# Nanobody swaps against a Cytophagales response regulator receiver protein

The target was a response regulator receiver protein from Cytophagales, possibly a single domain of the full protein.

Target sequence: MADDTRSIWLVDDDEDDLHLIQAAFFRAAPDLAIKALQDGDEVLAQLLSSPELPSLIMLDLNMTRTGGFQVLEAVRSDERYRQLPIVVLTTSTNPADQSRSKSLGASDFYSKPDHFDALTQLCKQLVRHWLSKQVD

The binder was a 117-residue nanobody (VHH). Both chains are numbered sequentially, without an antibody numbering scheme.

Starting nanobody: QVQLVESGGGLVQPGGSLRLSCAASRSISNALVSGWYRQAPGKERESVASHLLGGITDYADSVKGRFTISRDNAKNTVYLQMNSLKPEDTAVYYCTTLRVGQTRPSWGQGTQVTVSS

Structure prediction before any mutation:
Amino acid sequence: MADDTRSIWLVDDDEDDLHLIQAAFFRAAPDLAIKALQDGDEVLAQLLSSPELPSLIMLDLNMTRTGGFQVLEAVRSDERYRQLPIVVLTTSTNPADQSRSKSLGASDFYSKPDHFDALTQLCKQLVRHWLSKQVD
Amino acid sequence: QVQLVESGGGLVQPGGSLRLSCAASRSISNALVSGWYRQAPGKERESVASHLLGGITDYADSVKGRFTISRDNAKNTVYLQMNSLKPEDTAVYYCTTLRVGQTRPSWGQGTQVTVSS
């Protein structure tokens, strides 16, 4: 029963990146539900309206309408989501972005890998760490 | 919703070949992933081969160089050519697709492949 409620939300306004990350998570954990959000403005509203929380949110920083830092701040300001795993996955390699993400409550921070194989390996690691159950 | 039907499984000797087909009820030309998984008795289901949007193919290390995935968009069919088959390739093989906009993939019912002398 708990296994049927596992989901990952991907928040990224780059459609190509969103598709690749979704495919990588499918490769890593084909039984998980993957919800794609292209607008950072939607995240808090979707959390408030959803009957169940995602097991993990993957969050890009560089989005045009509402950036990832603003999403982090908004979500973490609500006590219901204080423990919700939020992992930043972004093109930035800037240590300042990593530090700011952590101070705003990100659970971890990764730069987007250049290759699908590396992205898939990262997704396997994330599933193993945050979703703590057998893949498949 | 996409329906997937696998065919082409069977009994084959070690070193032999099989070609699996997966017919999709809807277009797969824009699928994010079309691929094959397998599950042997008592084991977890594992990825075998995937055809990604953009033409990228991805293979499990255990099958690289022996298996080839391909896709015929006109026939809405995904193929898995399996060469140099080994007893450890024995499993039920499942076709799967993940289309743009889906939150969960579609799965076929599976086709049995048995590699035995």

The site ran along a target helix bearing H19, Q22, A23, F26 and R27, through a loop containing P30 and D31, and into the strand at A33 and I34. The target's D4 and F116 lay at its edges.

Every structure and outcome here came from computation, and no affinity was measured. Each step was made on the working design, the best so far, and compared with it.

## Step 1: L32H and Q102N

The binder's L32, in CDR1, had packed on the target's H19 and Q22, while Q102, in CDR3, had made a backbone hydrogen bond to Q22. Of the two, the working design and this variant, the better predicted binder was the working design.

H32 kept the packing and hydrogen-bonded to both target residues, but N102 lost the bond to Q22 and only grazed I34. Either that loss or the cost of burying a polar histidine could have been responsible. Both swaps were dropped.

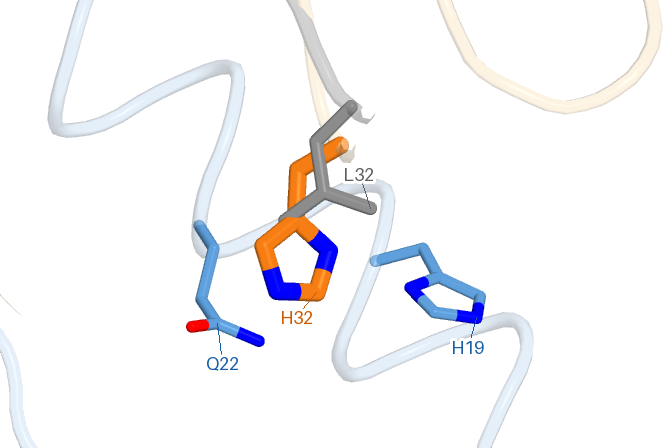
L32H beside the target's H19 and Q22, with the old side chain gray, the new one orange and target residues blue. Throughout, dashed lines are the polar contacts of just the one model drawn; the text counts only contacts that most of the models share.

## Step 2: N30R

The binder's N30, in CDR1, had no lasting contact with the target. When N30R was modeled, the complex was essentially unaffected.

Arginine found no steady partner either, so its charge probably had little to act on. N30 stayed.

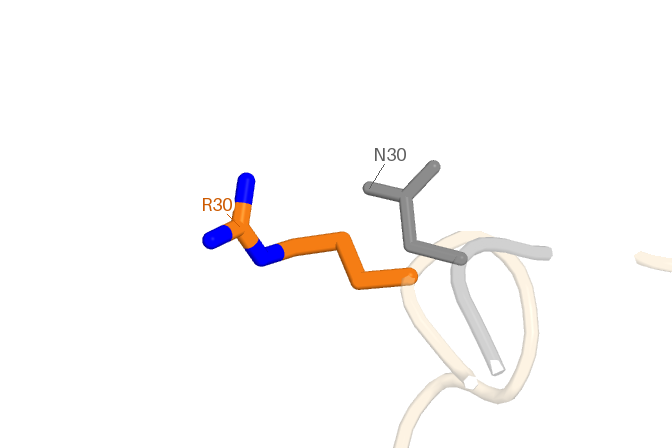
N30R, with no target residue near enough to be drawn.

## Step 3: Y59Q and R104L

The binder's Y59, in CDR2, had only brushed the target's R27. R104, in CDR3, had hydrogen-bonded to the backbone of the target's D4 and D31 and packed on A33. By the model's reckoning, the variant was a weaker binder than the working design.

Q59 remained peripheral. L104 still packed on A33, but its side chain could not donate hydrogen bonds, making it the likelier cause. Neither swap was kept.

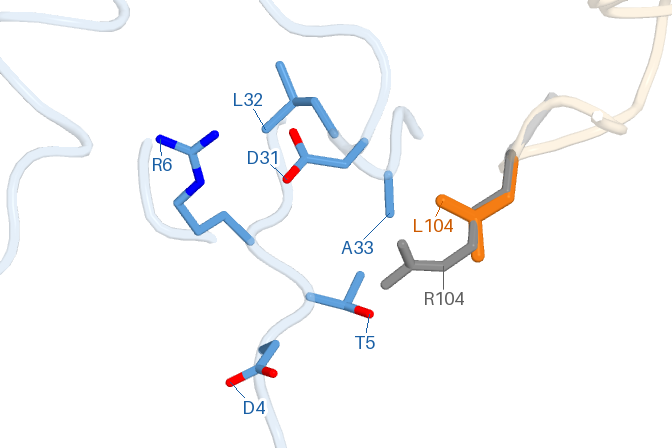
R104L among the target's D4, D31 and A33.

## Step 4: L32I

The binder's L32 had rested against the target's H19 and Q22. With L32I, predicted binding improved.

I32 packed on H19 and A23. Isoleucine branches closer to the backbone than leucine, which may have fitted it to the small nonpolar surface at A23. The swap entered the working design.

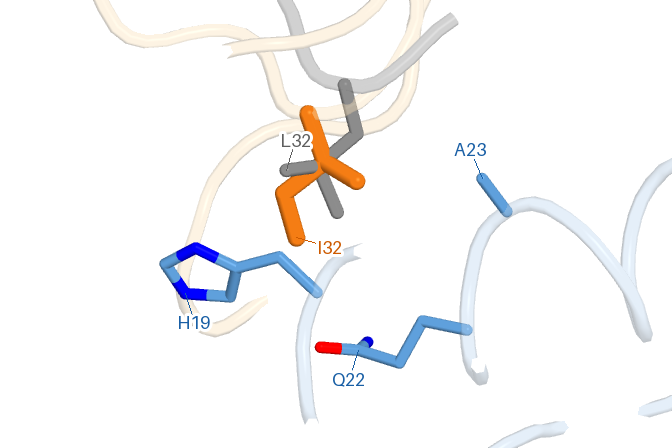
L32I beside the target's H19, Q22 and A23.

## Step 5: R104Y

The binder's R104 had bridged the backbone of the target's D4 and D31 while lying on A33. The takeaway for R104Y was that modeled binding deteriorated.

Y104 packed on the target's D31, L32 and A33, and the binder's L98 and Q102 regained contacts with Q22, but both of arginine's hydrogen bonds disappeared. This single swap suggested that extra packing could not replace a guanidinium group donating to backbone carbonyls. R104 stayed.

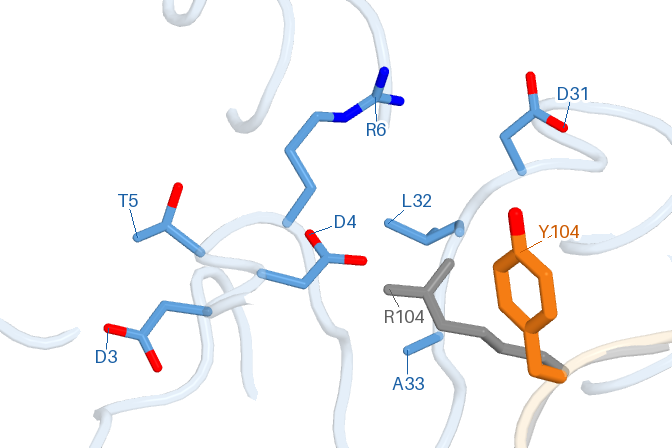
R104Y near the target's D4, D31, L32 and A33.

## Step 6: V33T

The binder's V33, in CDR1, had packed on the target's A23 and F26. The computation for V33T gave about the same binding as before.

T33 kept F26 but lost A23. Threonine has nearly valine's shape, which probably explained the tolerance. The swap was not adopted.

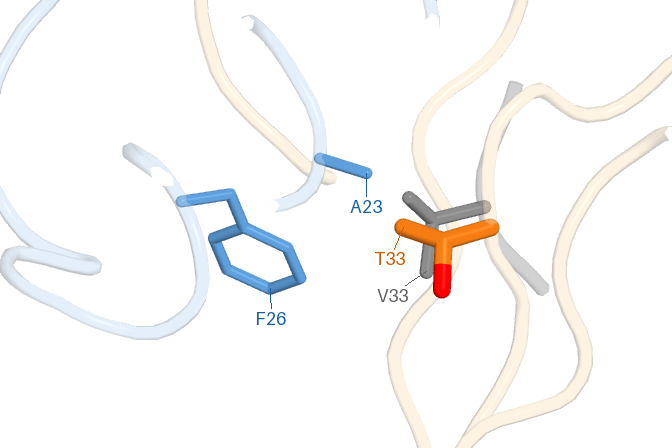
V33T beside the target's A23 and F26.

## Step 7: L98A

The binder's L98, in CDR3, had made only glancing contact with the target's Q22. Between the L98A variant and the working design, the working design was predicted to bind better.

A98 packed on the target's F26, and the binder's I32 and Q102 gained contacts along the helix. However, the binder's V33 lost A23, and its Y37 and T96 lost F26. Leucine's bulk may have supported the surrounding packing, and it was retained.

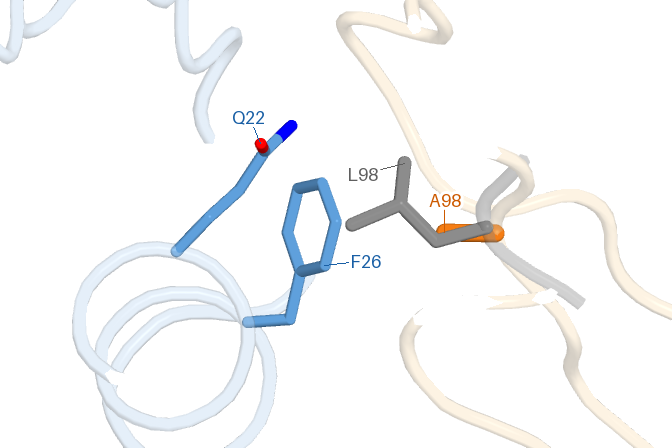
L98A beside the target's Q22 and F26.

## Step 8: L53F and L98I

The binder's L53, in CDR2, had packed on the target's H19, while L98 just reached Q22. When the pair was modeled, the complex was stabilized.

F53 covered both D16 and H19, I98 packed on F26, and the binder's Q102 recovered its backbone hydrogen bond to Q22. A broader ring on the helix and a better-placed aliphatic side chain on F26 were both plausible contributors. The two swaps were carried forward together.

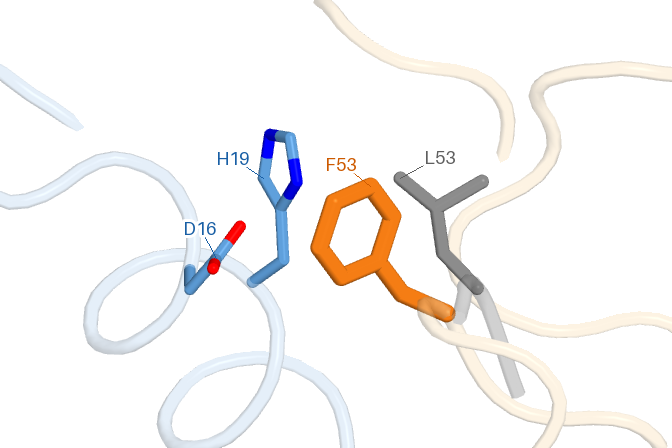
L53F beside the target's D16 and H19.

## Step 9: V33F

The binder's V33 had sat against the target's A23 and F26. The model rated the V33F variant a weaker binder than the working design.

F33 packed on F26 and R27, giving up A23. Threonine had also lost A23 without a clear penalty, so the ring's bulk was the likelier problem. V33 stayed.

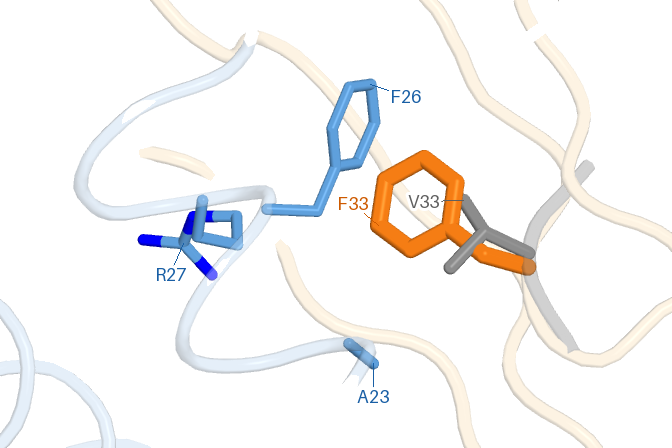
V33F beside the target's A23, F26 and R27.

## Step 10: D58Y and I98L

The binder's D58, in CDR2, had formed a salt bridge with the target's R27 and packed on F116, close to the like-charged D117. Its I98 had packed on F26. With these swaps, predicted binding weakened.

Y58 packed on R27 and F116, removing both the salt bridge and the nearby repulsion. L98 left F26 and barely reached Q22, and the binder's Q102 lost its hydrogen bond there. Other packing shifted both ways. Returning to leucine may have undone a useful fit, though the swaps were not separated. Both were dropped.

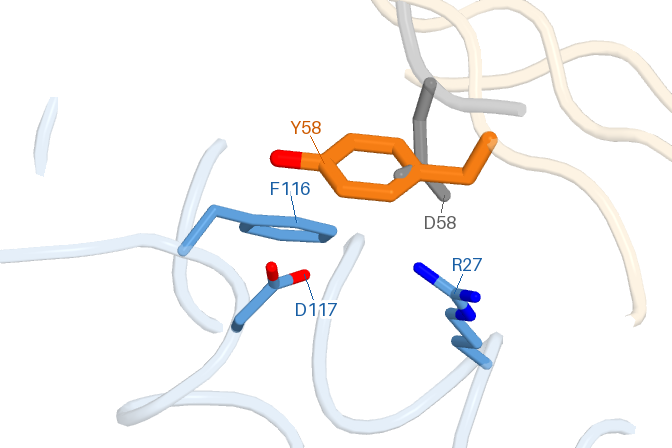
D58Y near the target's R27, F116 and D117.

## Step 11: T103L and R104Q

The binder's T103, in CDR3, had shared a backbone-to-backbone hydrogen bond with the target's I34 and packed on I34 and K35. R104 had held the backbone of D4 and D31. The takeaway for this pair was a decline in computed binding.

L103 kept the backbone bond and K35 but lost packing on I34. Q104 touched only A33, so glutamine, shorter and uncharged, apparently could not stand in for arginine. Neither swap was kept.

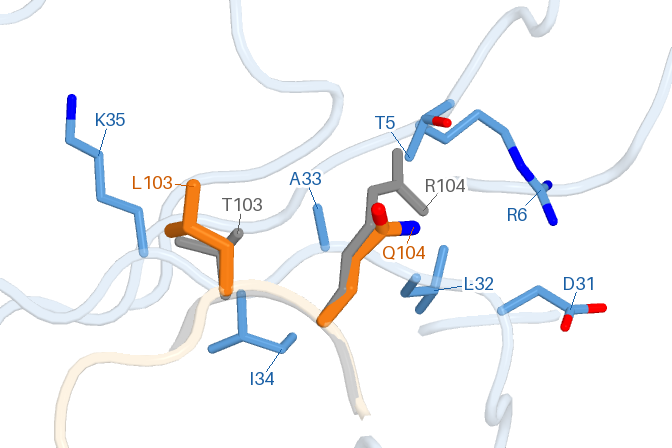
R104Q and T103L near the target's D31, A33, I34 and K35.

## Step 12: V33N and T103M

The binder's V33 had touched the target's A23 and F26, and T103 had lain along I34 and K35. The computed result for the pair was weaker binding.

N33 retained only F26. M103 kept threonine's contacts and added A33. Placing a polar amide against a nonpolar patch seemed the likelier cost, although methionine could have contributed. Both were discarded.

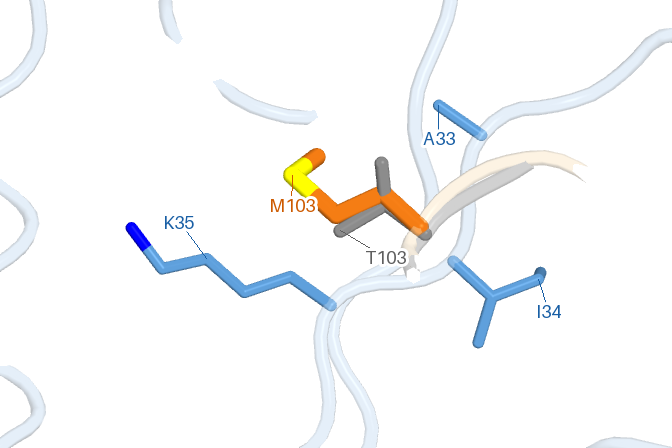
T103M along the target's A33, I34 and K35.

## Step 13: I98H and T103I

The binder's I98 had packed on the target's F26, and T103 on I34 and K35. Of the two designs, the working design was the better predicted binder by a wide margin.

H98 only skimmed Q22, F26 and I34, and the binder's Q102 lost its bond to Q22. I103 kept the backbone bond to I34 but shifted its packing to A33. A flat, polar ring probably made a poor substitute for isoleucine against F26. Neither swap was kept.

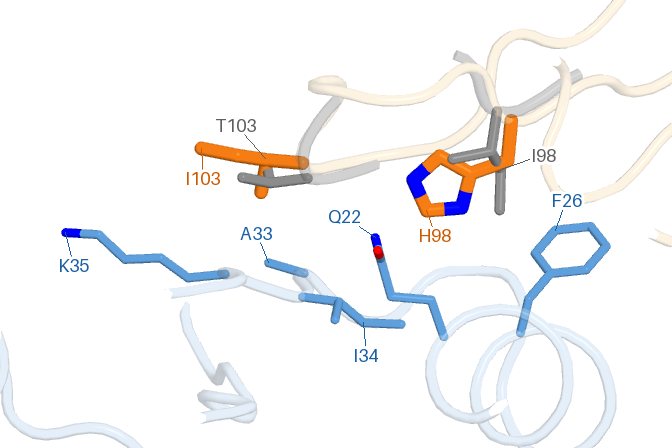
T103I and I98H near the target's Q22, F26 and I34.

## Step 14: F53N and T103I

The binder's F53 had covered the target's D16 and H19, while T103 lay against the strand. When these swaps were modeled, the complex was about as stable as before.

N53 traded its packing for a hydrogen bond to H19, and I103 again kept the backbone bond while packing on A33. Unless the effects canceled, both swaps were tolerated, pointing to I98H as the main problem in step 13. The working design was unchanged.

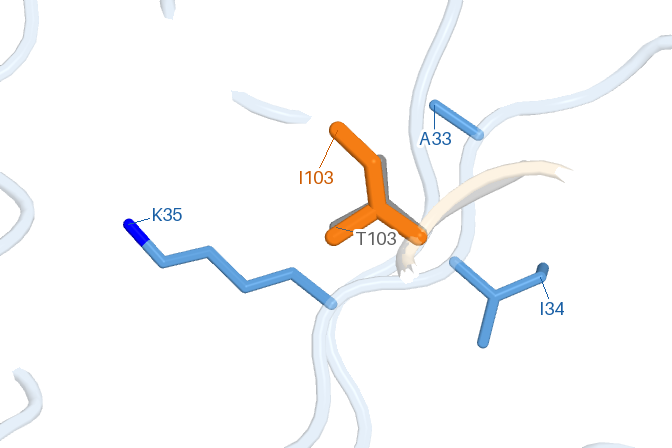
T103I along the target's A33, I34 and K35.

## Step 15: I98Y and R104F

The binder's I98 had rested on the target's F26, and R104 had bonded to the backbone of D4 and D31. By the model's reckoning, this variant was a far weaker binder than the working design.

Y98 packed on F26 and I34, while F104 kept only A33. The binder's Q102 lost its bond to Q22, F53 lost D16, and T103 lost packing on I34. A bulky ring may have displaced CDR3, compounding the loss of arginine's bonds. Both swaps were dropped.

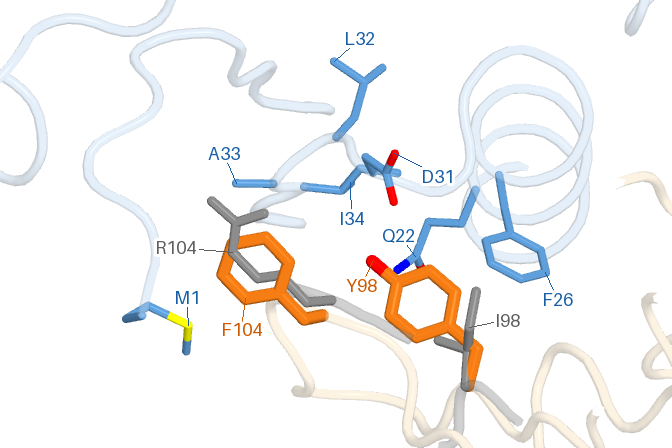
R104F and I98Y near the target's F26, D31, A33 and I34.

## Step 16: T103Y and R104F

The binder's T103 had paired with the target's I34, and R104 had linked D4 and D31. With two aromatics in their place, predicted binding weakened.

Y103 preserved the backbone bond but packed only on K35. F104 packed on the target's T5 and A33 without hydrogen bonding, a loss shared by every replacement for R104 and again the likely cause. Neither swap was kept.

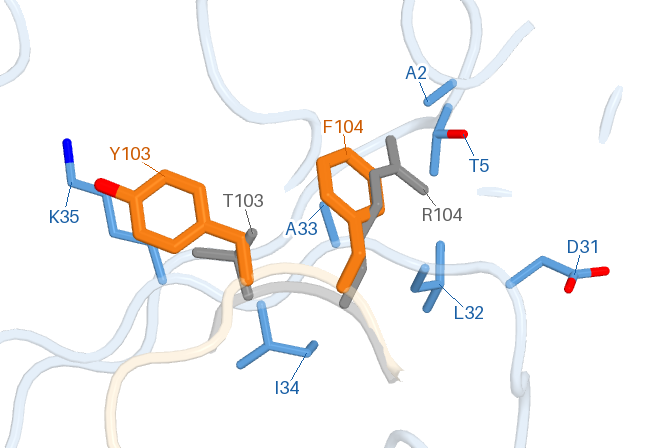
R104F and T103Y near the target's T5, A33, I34 and K35.

## Step 17: L52F and D58Y

The binder's L52, in CDR2, had packed on the target's F116. D58 had also touched F116 and formed a salt bridge with R27, near D117. The takeaway for these swaps was improved predicted binding.

F52 spanned the target's A23, F26, R27 and F116, while Y58 packed on R27. The binder's I32 gained Q22, F53 gained L20 and I56 gained F116, although S47 lost R27. Broader packing and relief from the D117 repulsion may have outweighed the lost salt bridge. Because D58Y also appeared in the weaker variant of step 10, its own contribution remained unresolved. Both swaps were kept.

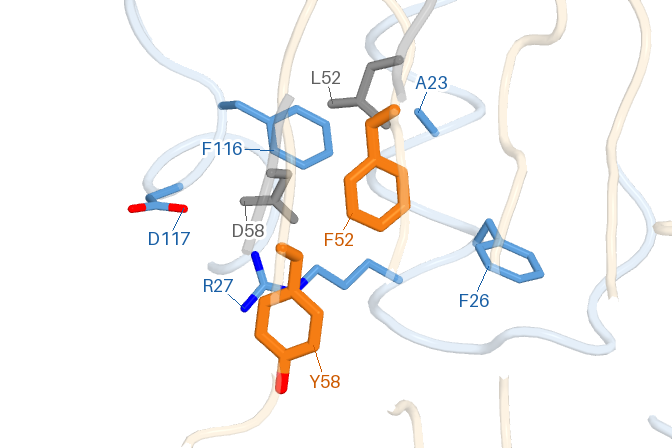
L52F and D58Y near the target's A23, F26, R27, F116 and D117.

## The resulting design

The best design overall carried L32I, L52F, L53F, D58Y and L98I. It was predicted to bind far better than the starting nanobody, with a confidently modeled interface.

Final sequence: QVQLVESGGGLVQPGGSLRLSCAASRSISNAIVSGWYRQAPGKERESVASHFFGGITYYADSVKGRFTISRDNAKNTVYLQMNSLKPEDTAVYYCTTIRVGQTRPSWGQGTQVTVSS

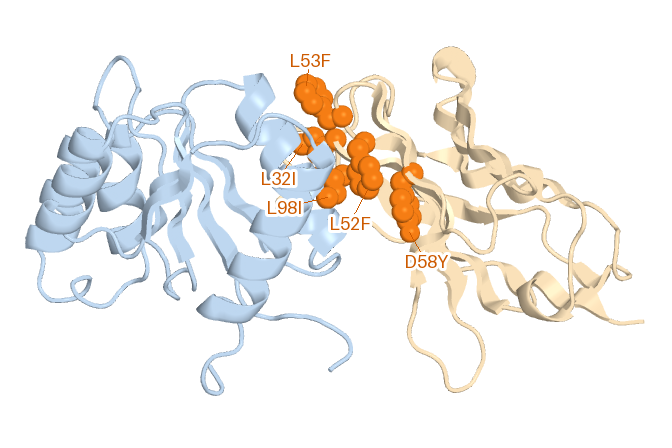
The whole final complex, with the target pale blue, the binder pale orange and side chains that differ from the start as orange spheres.

## What this target wants from a binder

The predictions favored a nonpolar cover over the target's helix, centered on F26, which met the binder's V33, Y37, F52, I98, P105 and W107. Compact, branched side chains suited the close positions: isoleucine at binder positions 32 and 98, and valine or threonine at 33. Aromatics fitted in CDR2, where F52 linked the helix to the target's F116, F53 covered D16, H19 and L20, and Y58 lay on R27. These arrived in paired swaps, and asparagine appeared tolerable at 53.

In CDR3, the predictions favored arginine at 104, bonded to the backbone of the target's D4 and D31, along with Q102's backbone bond to Q22. Position 103's backbone bond to the target's I34 survived every side chain tried.

The changes to avoid, on these predictions, were replacing R104, putting phenylalanine at 33 and shrinking 98 to alanine. Paired swaps also cautioned against rings at 98 and, less firmly, against histidine at 32 and asparagine at 33.